The target is the META domain-containing protein from Larkinella.

Target sequence: MKLILTLVSAILFMAASCNRQSSSDSTIKPLSATNAAGAYKLVQPASNYEVTLLVTPDSANTEAQNRIAYQISGRSSVNQYFGAIIGTTASDQVQVSAIGSTKMAGPPEAMQFEAAYFKKLQAVKRYELTDSQLRLFVEGETPGVLVYEKEK

Starting nanobody, numbered sequentially along the chain: QVQLQESGGGLVQAGGSLRLSCTYSGQTSSILIIGWFRQAPGKERETVATIQLRGGYTQYADAVKGRFTISRDNAKDTVYLEMNSLKPEDTAVYYCASILRGNPRGDFSNWGQGTQVTVSS

Structure prediction before any mutation:
């Protein structure tokens, strides 16, 4: 009496579970055409300057796939500035355009802060978005973060 | 094409007030920033104040902080410069100009023809 137990190797493709913690401020959201829109203040790095970021949807956004753009503007430590954030619905990757600004002079320390801020902003590669914050990450050899808090 | 037109200049006594107007027309959705500038005889043109049309963020030259206010009337496509506590050193031709979308260097363009402000002592 021959019982051949054929062990079928179950090839389980382990789909990575997406476990999202339900907390309103810690819940990371993918970009959509409108969900980053708002007025923000920079809270990291900390400074004595009121640095702002206004995020508005780009009129060229398409509901087709994969590209979400926002126009950005604000005030740094000295000058007003403007540019764009370009991301996708498919990942946490993002790019910031070249930053244009007004050309007013200010105190040397404020000018140094502004130059460093624009350099960091233009080097952003990744984002996190919550209900209350936009976080922009500089990755690589000199990592850093810009944390913006949404104004009420 | 964007066009800017200044108005509201004149003669005023020291300590007095004037309001300048910068009316903009044409492809106005392309305007990011409007600035007020001034040029006294024999001097270089200098920035007085700027405003972002979205968000309303403003900046002022140190010489005018607390005396001048830049503002916008969306319904009239107009930016104002309200000048209070005027001094003889505020005497100049005042210009408005714009920064347009697609100008990543932040160069002001579309200069108006200017309006004379004269402050007598």
């Amino acid at each position: 009496m021959k019982l051949i137990l054929t062990l079928v190797s179950a090839i389980l493709f382990m789909a990575a579970s997406c476990n999202r913690q339900s907390s309103s401020d810690s819940t990371i959201k993918p970009l959509s055409a409108t969900n980053a829109a708002g007025a923000y203040k920079l809270v990291q790095p900390a400074s004595n300057y009121e640095v702002t970021l206004l995020v508005t949807p780009d009129s060229a956004n398409t509901e087709a796939q994969n590209r979400i753009a926002y126009q950005i503007s604000g005030r740094s430590s000295v000058n007003q500035y403007f540019g764009a954030i370009i991301g996708t619905t498919a990942s946490d990757q993002v790019q910031v355009s070249a930053i244009g600004s007004t050309k007013m002079a200010g105190p040397p320390e404020a000018m140094q802060f502004e130059a460093a801020y624009f350099k960091k902003l233009q080097a952003v590669k990744r984002y996190e978005l919550t209900d209350s914050q936009l976080r922009l990450f500089v990755e690589g050899e000199t990592p850093g973060v810009l944390v913006y808090e949404k104004e009420k | 094409q964007v066009q800017l037109q200044e108005s509201g200049g004149g003669l005023v006594q020291a300590g007095g007030s004037l309001r300048l107007s910068c009316t903009y027309s044409g492809q106005t959705s392309s305007i990011l920033i409007i600035g007020w500038f001034r040029q006294a005889p024999g001097k270089e043109r200098e920035t007085v104040a700027t405003i972002q049309l979205r968000g309303g963020y403003t900046q002022y030259a140190d010489a005018v902080k607390g005396r001048f206010t830049i503002s916008r009337d969306n319904a009239k496509d107009t930016v104002y410069l309200e000048m209070n506590s005027l001094k003889p050193e505020d005497t100049a031709v005042y210009y408005c100009a714009s920064i347009l979308r697609g100008n990543p260097r932040g160069d002001f363009s579309n200069w108006g023809q200017g309006t004379q402000v004269t402050v007598s002592s």

No experimental measurements enter this account; all structures and effects on binding are computational predictions.

## Design 1: I33H, R101E

The starting nanobody is the current lead. Its I33, in CDR1, packs against target F82 and T102, while R101 in CDR3 grazes target Q71. In terms of predicted binding, I33H with R101E makes the binder inferior to the lead. No reliable pose emerges. Polar histidine may suit the phenyl ring of F82 less well than isoleucine, though the charge reversal could also be responsible.

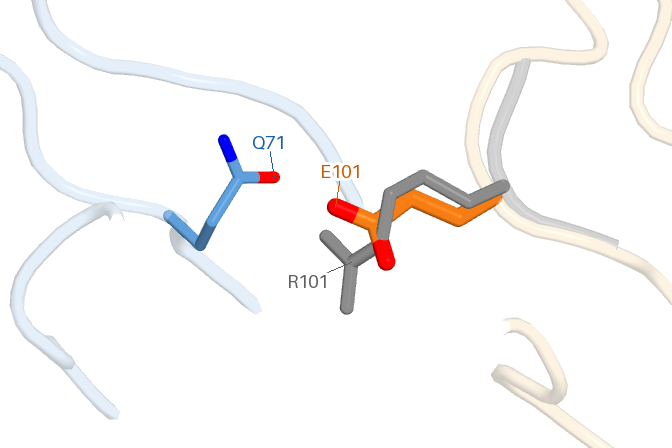
R101E near target Q71, overlaid on the earlier pose, with the old side chain gray, the new one orange and target residues blue. These views use one predicted model apiece and draw its polar contacts as dashes; only those that persist from model to model count as bonds in the text.

## Design 2: L32N, I51Y, G55V

L32 in CDR1 rests on target F82. In CDR2, I51 brushes target Q80 and G55 has no steady partner. Judged against the current lead, these mutations confer diminished predicted binding. The model cannot place the binder with confidence. Asparagine gives up a hydrophobic contact, and the two bulkier residues may distort CDR2.

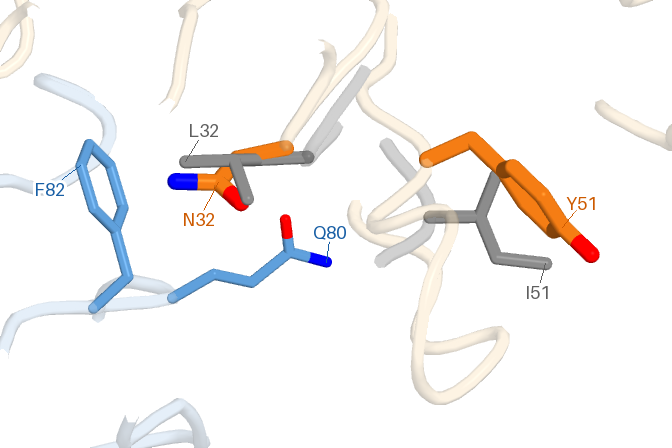
L32N and I51Y with target Q80 and F82.

## Design 3: I51N, G55D, N103G

These positions lie at the margins: I51 grazes target Q80, G55 makes no lasting contact, and N103 in CDR3 grazes target F82. Bearing all three mutations, the binder is expected to bind less strongly. Its placement is uncertain, and such faint contacts do not explain the loss. Altered loop shape is one possibility.

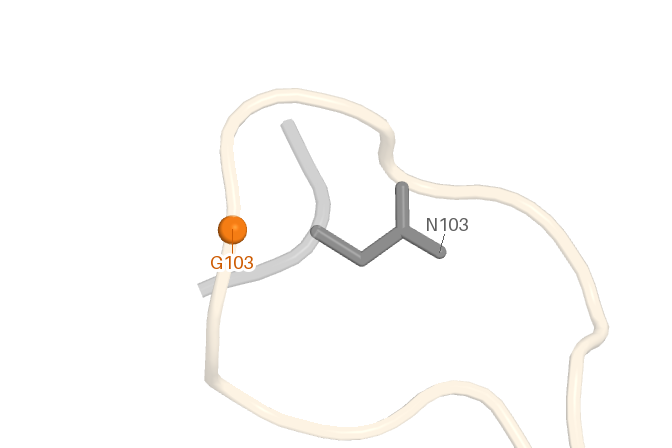
N103G, overlaid on the earlier pose.

## Design 4: L32T, I33L

Both CDR1 residues pack on target F82, and I33 also reaches target T102. The paired mutations are predicted to leave the binder inferior to the current lead. No dependable complex is modelled. Threonine is smaller and more polar than leucine, and I33L moves a side-chain branch, so either could loosen the fit around the ring.

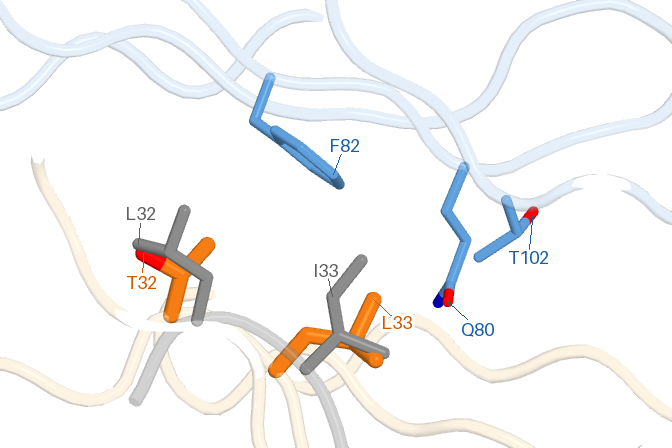
I33L and L32T with target Q80, F82 and T102.

## Design 5: L32F, Q52T, R101H

L32 contacts target F82, and R101 skims target Q71. Q52 in CDR2 hydrogen-bonds to target S73 and the G74 backbone, and has a backbone hydrogen bond with target Q80. Against the current lead, this combination confers weaker computed binding. The pose is unresolved. Threonine is probably too short to span glutamine's partners, although its effect is not isolated.

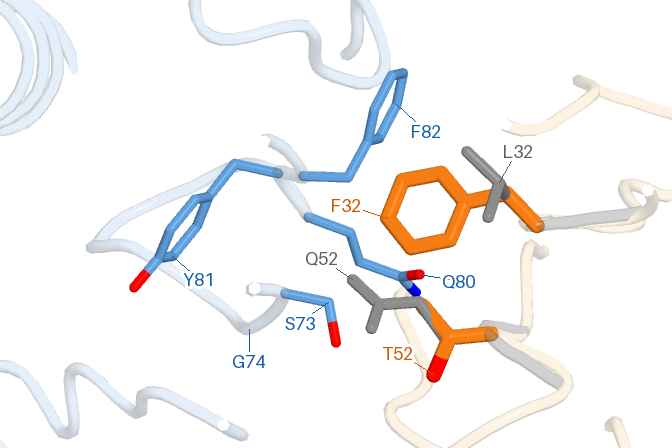
L32F and Q52T, overlaid on the earlier pose, with target S73, G74, Q80, Y81 and F82.

## Design 6: T50V, Y57W, Q59M

In CDR2, T50 hydrogen-bonds to target Q80 and packs on T102. Y57 lies against target T52 and G74, with a backbone hydrogen bond to Q80. Q59 hydrogen-bonds to target R75 and the V78 backbone and packs on M104. With these mutations, the binder is predicted to bind less strongly. No convincing pose results. Valine and methionine remove a hydroxyl and an amide, plausibly leaving polar target groups unpaired.

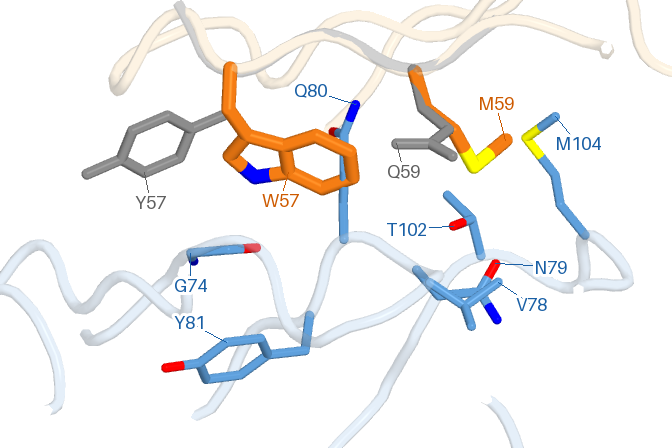
Y57W and Q59M, overlaid on the earlier pose, with target G74, V78, N79, Q80, Y81, T102 and M104.

## Design 7: I99T, N103H

The binder's I99, in CDR3, packs on target F82, which N103 only brushes. For predicted binding, the two mutations make the binder inferior to the current lead. The new contacts cannot be read reliably. Threonine keeps isoleucine's branching but offers less nonpolar surface, which may weaken packing on the ring.

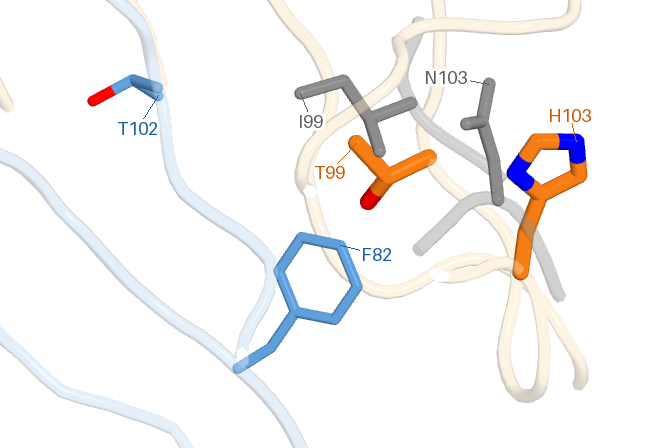
I99T and N103H with target F82 and T102.

## Design 8: Y57A, T58I, I99H

The binder's Y57 covers target T52 and G74 and has a backbone hydrogen bond with Q80. Its T58 grazes target Q80, and its I99 rests on target F82. Relative to the current lead, these mutations confer diminished predicted binding. The binder finds no well-defined position. Losing the aromatic ring at 57 and the aliphatic chain at 99 could weaken two separate patches.

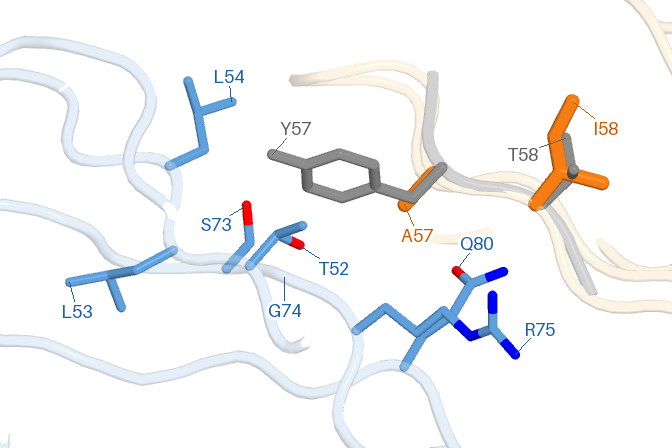
Y57A and T58I, overlaid on the earlier pose, with target T52, L53, L54, S73, G74, R75 and Q80.

## Design 9: Q59E, P104Y

Q59 engages target R75, V78 and M104, while P104 in CDR3 lightly touches target I99 and G100. Carrying both mutations, the binder is expected to bind less strongly. No trustworthy pose is obtained. Glutamate might pair with arginine, but it cannot donate a hydrogen bond to a backbone carbonyl as glutamine can. Tyrosine may also crowd the target loop.

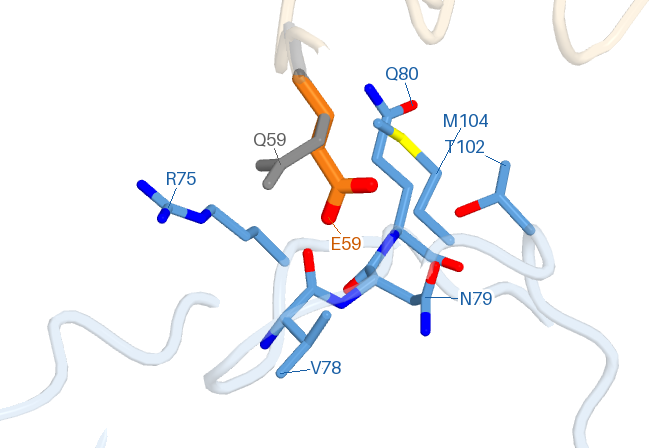
Q59E, overlaid on the earlier pose, with target R75, V78, N79, Q80, T102 and M104.

## Design 10: N103M, R105D

N103 skims target F82, and R105 in CDR3 has a backbone hydrogen bond with target K103. Together the mutations are computed to make the binder inferior to the current lead. The geometry of the complex is uncertain. A backbone bond needs no particular side chain, so the contacts leave this result unexplained.

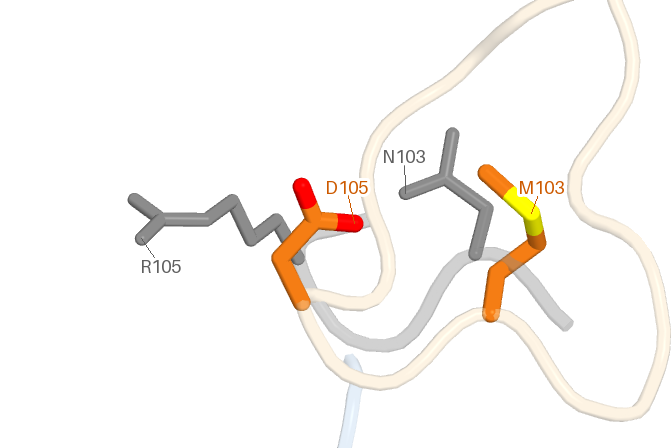
R105D and N103M.

## Design 11: T58P, I99Y, F108M

The binder's T58 brushes target Q80, while in CDR3 its I99 packs on target F82 and F108 on target T102. Compared with the current lead, the three mutations confer poorer predicted binding. No stable placement is modelled. Proline may disturb the backbone beside Y57, and the other changes reshape two hydrophobic contacts.

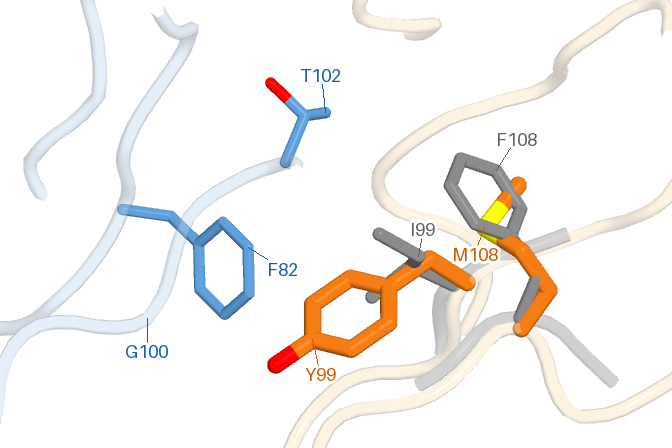
I99Y and F108M, overlaid on the earlier pose, with target F82, G100 and T102.

## Design 12: R54P, P104S

R54 in CDR2 grazes target L54 and T56, and P104 grazes target I99 and G100. Bearing these mutations, the binder is predicted to bind more strongly, and it becomes the current lead. P54 still brushes target L54, while S104 adds a light touch on target A98. So small a change in contacts explains little. Proline may steady the CDR2 turn, or serine may let CDR3 settle differently.

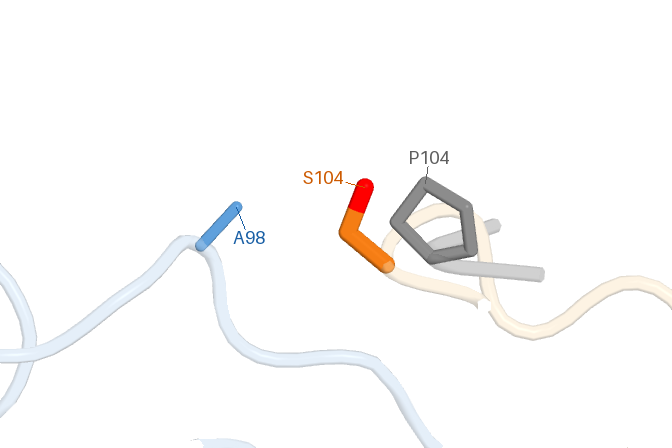
P104S with target A98.

## Design 13: Y57W, L100D

In the current lead, Y57 hydrogen-bonds to target T52, packs on T52 and G74, and keeps its backbone bond with Q80. L100 in CDR3 has no steady target contact. In predicted binding, Y57W with L100D makes the binder inferior to the lead. No clear pose emerges. Tryptophan lacks tyrosine's hydroxyl, but a new charge at 100 could equally unsettle CDR3.

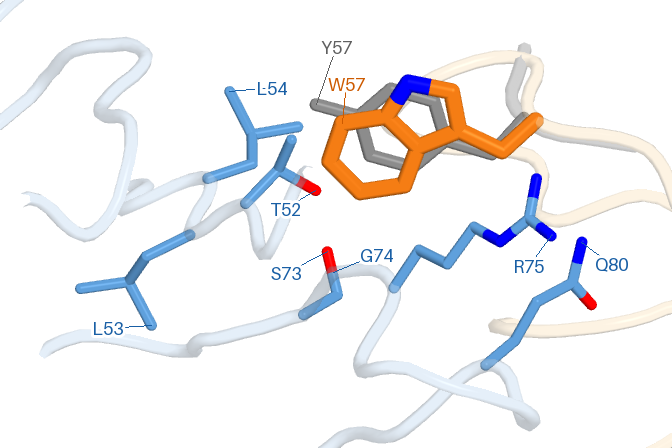
Y57W with target T52, L53, L54, S73, G74, R75 and Q80.

## Design 14: L32I, Y57W, R105G

L32 packs on target F82, Y57 engages target T52, G74 and Q80, and R105 has its backbone bond with target K103. Judged against the current lead, these mutations confer greatly improved predicted binding, and all three are carried forward.

I32 still packs on F82 and G105 still bonds to K103, while W57 retains only the backbone bond with Q80. The binder's Q52 trades its hydrogen bond to target S73 for one to the target Y81 backbone. Isoleucine may fit the ring better, and glycine removes a positive charge near a lysine, but no single mutation can be credited. Tryptophan is evidently tolerated at 57, which suggests that its companions mattered in designs 6 and 13.

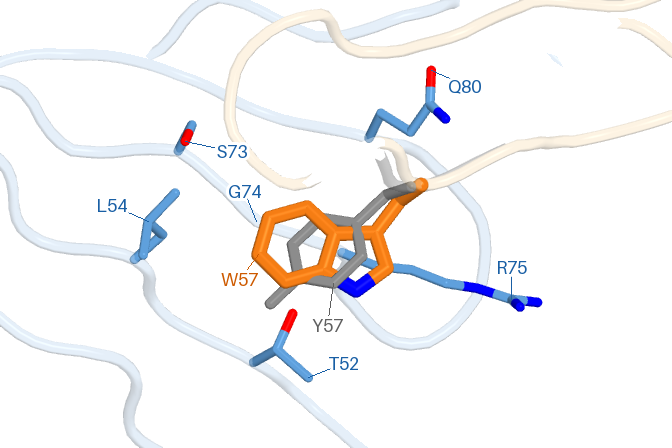
Y57W with target T52, L54, S73, G74, R75 and Q80.

## Design 15: S104P, D107E

S104 now packs on target A98, and D107 in CDR3 has no consistent partner. With proline restored and the acidic side chain lengthened, the binder is expected to bind less strongly than the current lead. P104 forms a backbone-to-backbone hydrogen bond with target G100 in place of the A98 packing, W57 gains packing on target T52, and E107 remains unengaged. Together with design 12, this suggests that serine suits 104 better than proline, though neither change is made alone.

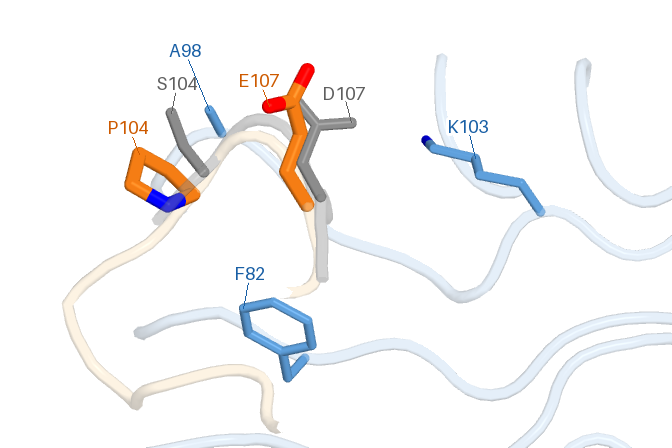
S104P and D107E with target F82, A98 and K103.

## Design 16: I33L, Q52K

I33 packs on target F82 and T102. Q52 lies against target S73 and Q80 and hydrogen-bonds to the backbones of G74 and Y81. These mutations are predicted to make the binder far inferior to the current lead. No credible pose is found. Lysine cannot both donate and accept hydrogen bonds as an amide does, and may bury a charge. I33L, also present in design 4, could contribute.

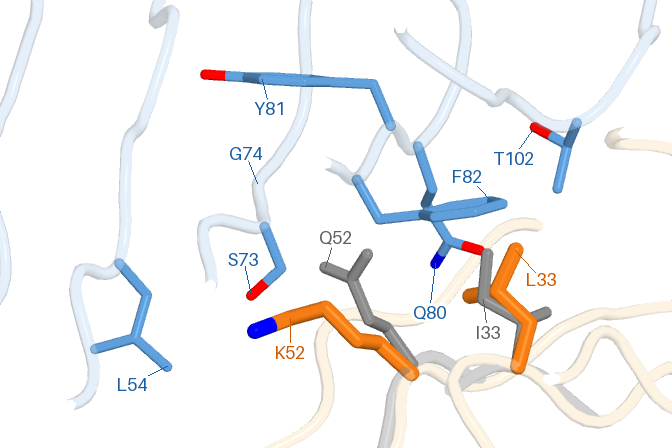
Q52K and I33L, overlaid on the earlier pose, with target L54, S73, G74, Q80, Y81, F82 and T102.

## Design 17: T50P, W57F, G106H

T50 hydrogen-bonds to target Q80, as does W57 through a backbone bond. G106 in CDR3 skims target F82, G100, S101 and K103. Against the current lead, the three mutations confer greatly diminished predicted binding.

P50 and F57 both have backbone bonds with Q80. P50 also packs on target Q80, T102 and M104, F57 on target R75 and Q80, and H106 on target A98. However, the hydroxyl at 50 is gone, and Q52 loses its bond to target Y81. The added packing may fail to repay these polar losses, or may come with backbone strain.

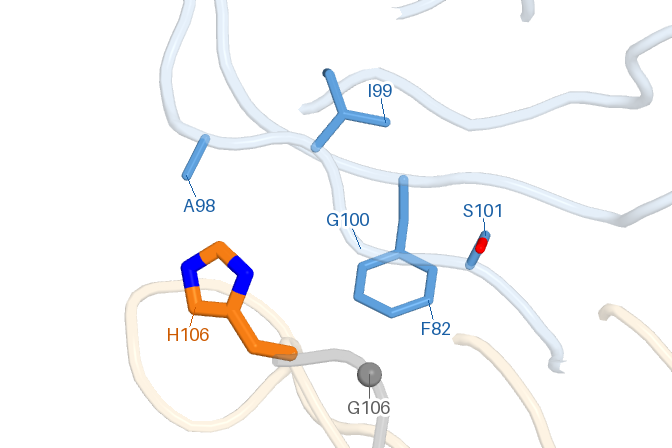
G106H with target F82, A98, I99, G100 and S101.

## What the target asks of a binder

Design 14 is the best overall, carrying L32I, R54P, Y57W, P104S and R105G. It is predicted to bind far better than the starting nanobody, with a moderately confident interface.

Final sequence: QVQLQESGGGLVQAGGSLRLSCTYSGQTSSIIIIGWFRQAPGKERETVATIQLPGGWTQYADAVKGRFTISRDNAKDTVYLEMNSLKPEDTAVYYCASILRGNSGGDFSNWGQGTQVTVSS

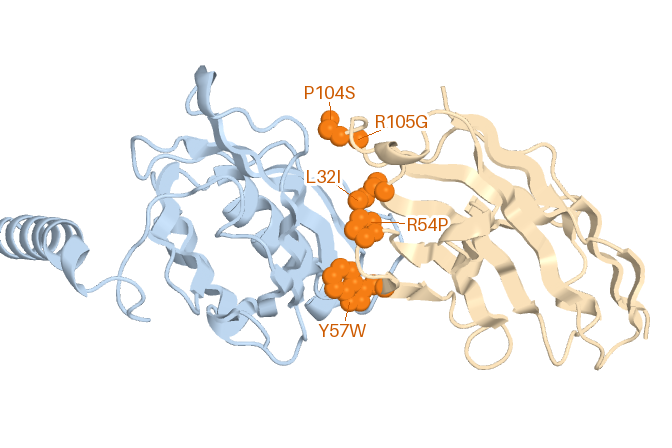
The final complex, with the target pale blue, the binder pale orange and side chains that differ from the start as orange spheres.

The predictions favor branched aliphatic side chains around target F82, supplied by the binder's I32, I33 and I99. Along the target strands they favor hydrogen bonding from CDR2: a hydroxyl at binder position 50 for Q80, and a neutral amide at 52 for the G74 and Y81 backbones. A large aromatic residue is accommodated at 57, where the bond to Q80 runs through the backbone.

On the target's loop, binder Q59 hydrogen-bonds to T102 and, with framework T47, packs on M104. Small CDR3 residues appear to suit this edge, with binder S104 against target A98 and G105 bonded to target K103. The binder's R101 adds a hydrogen bond and packing at target Q71.

Because the mutations come in groups, these preferences remain inferences. The predictions disfavor designs that put polar residues in the cluster around target F82, replace the binder's T50, Q52 or Q59, or add bulk at its positions 104 and 106. Extra packing alone is no sign of stronger predicted binding.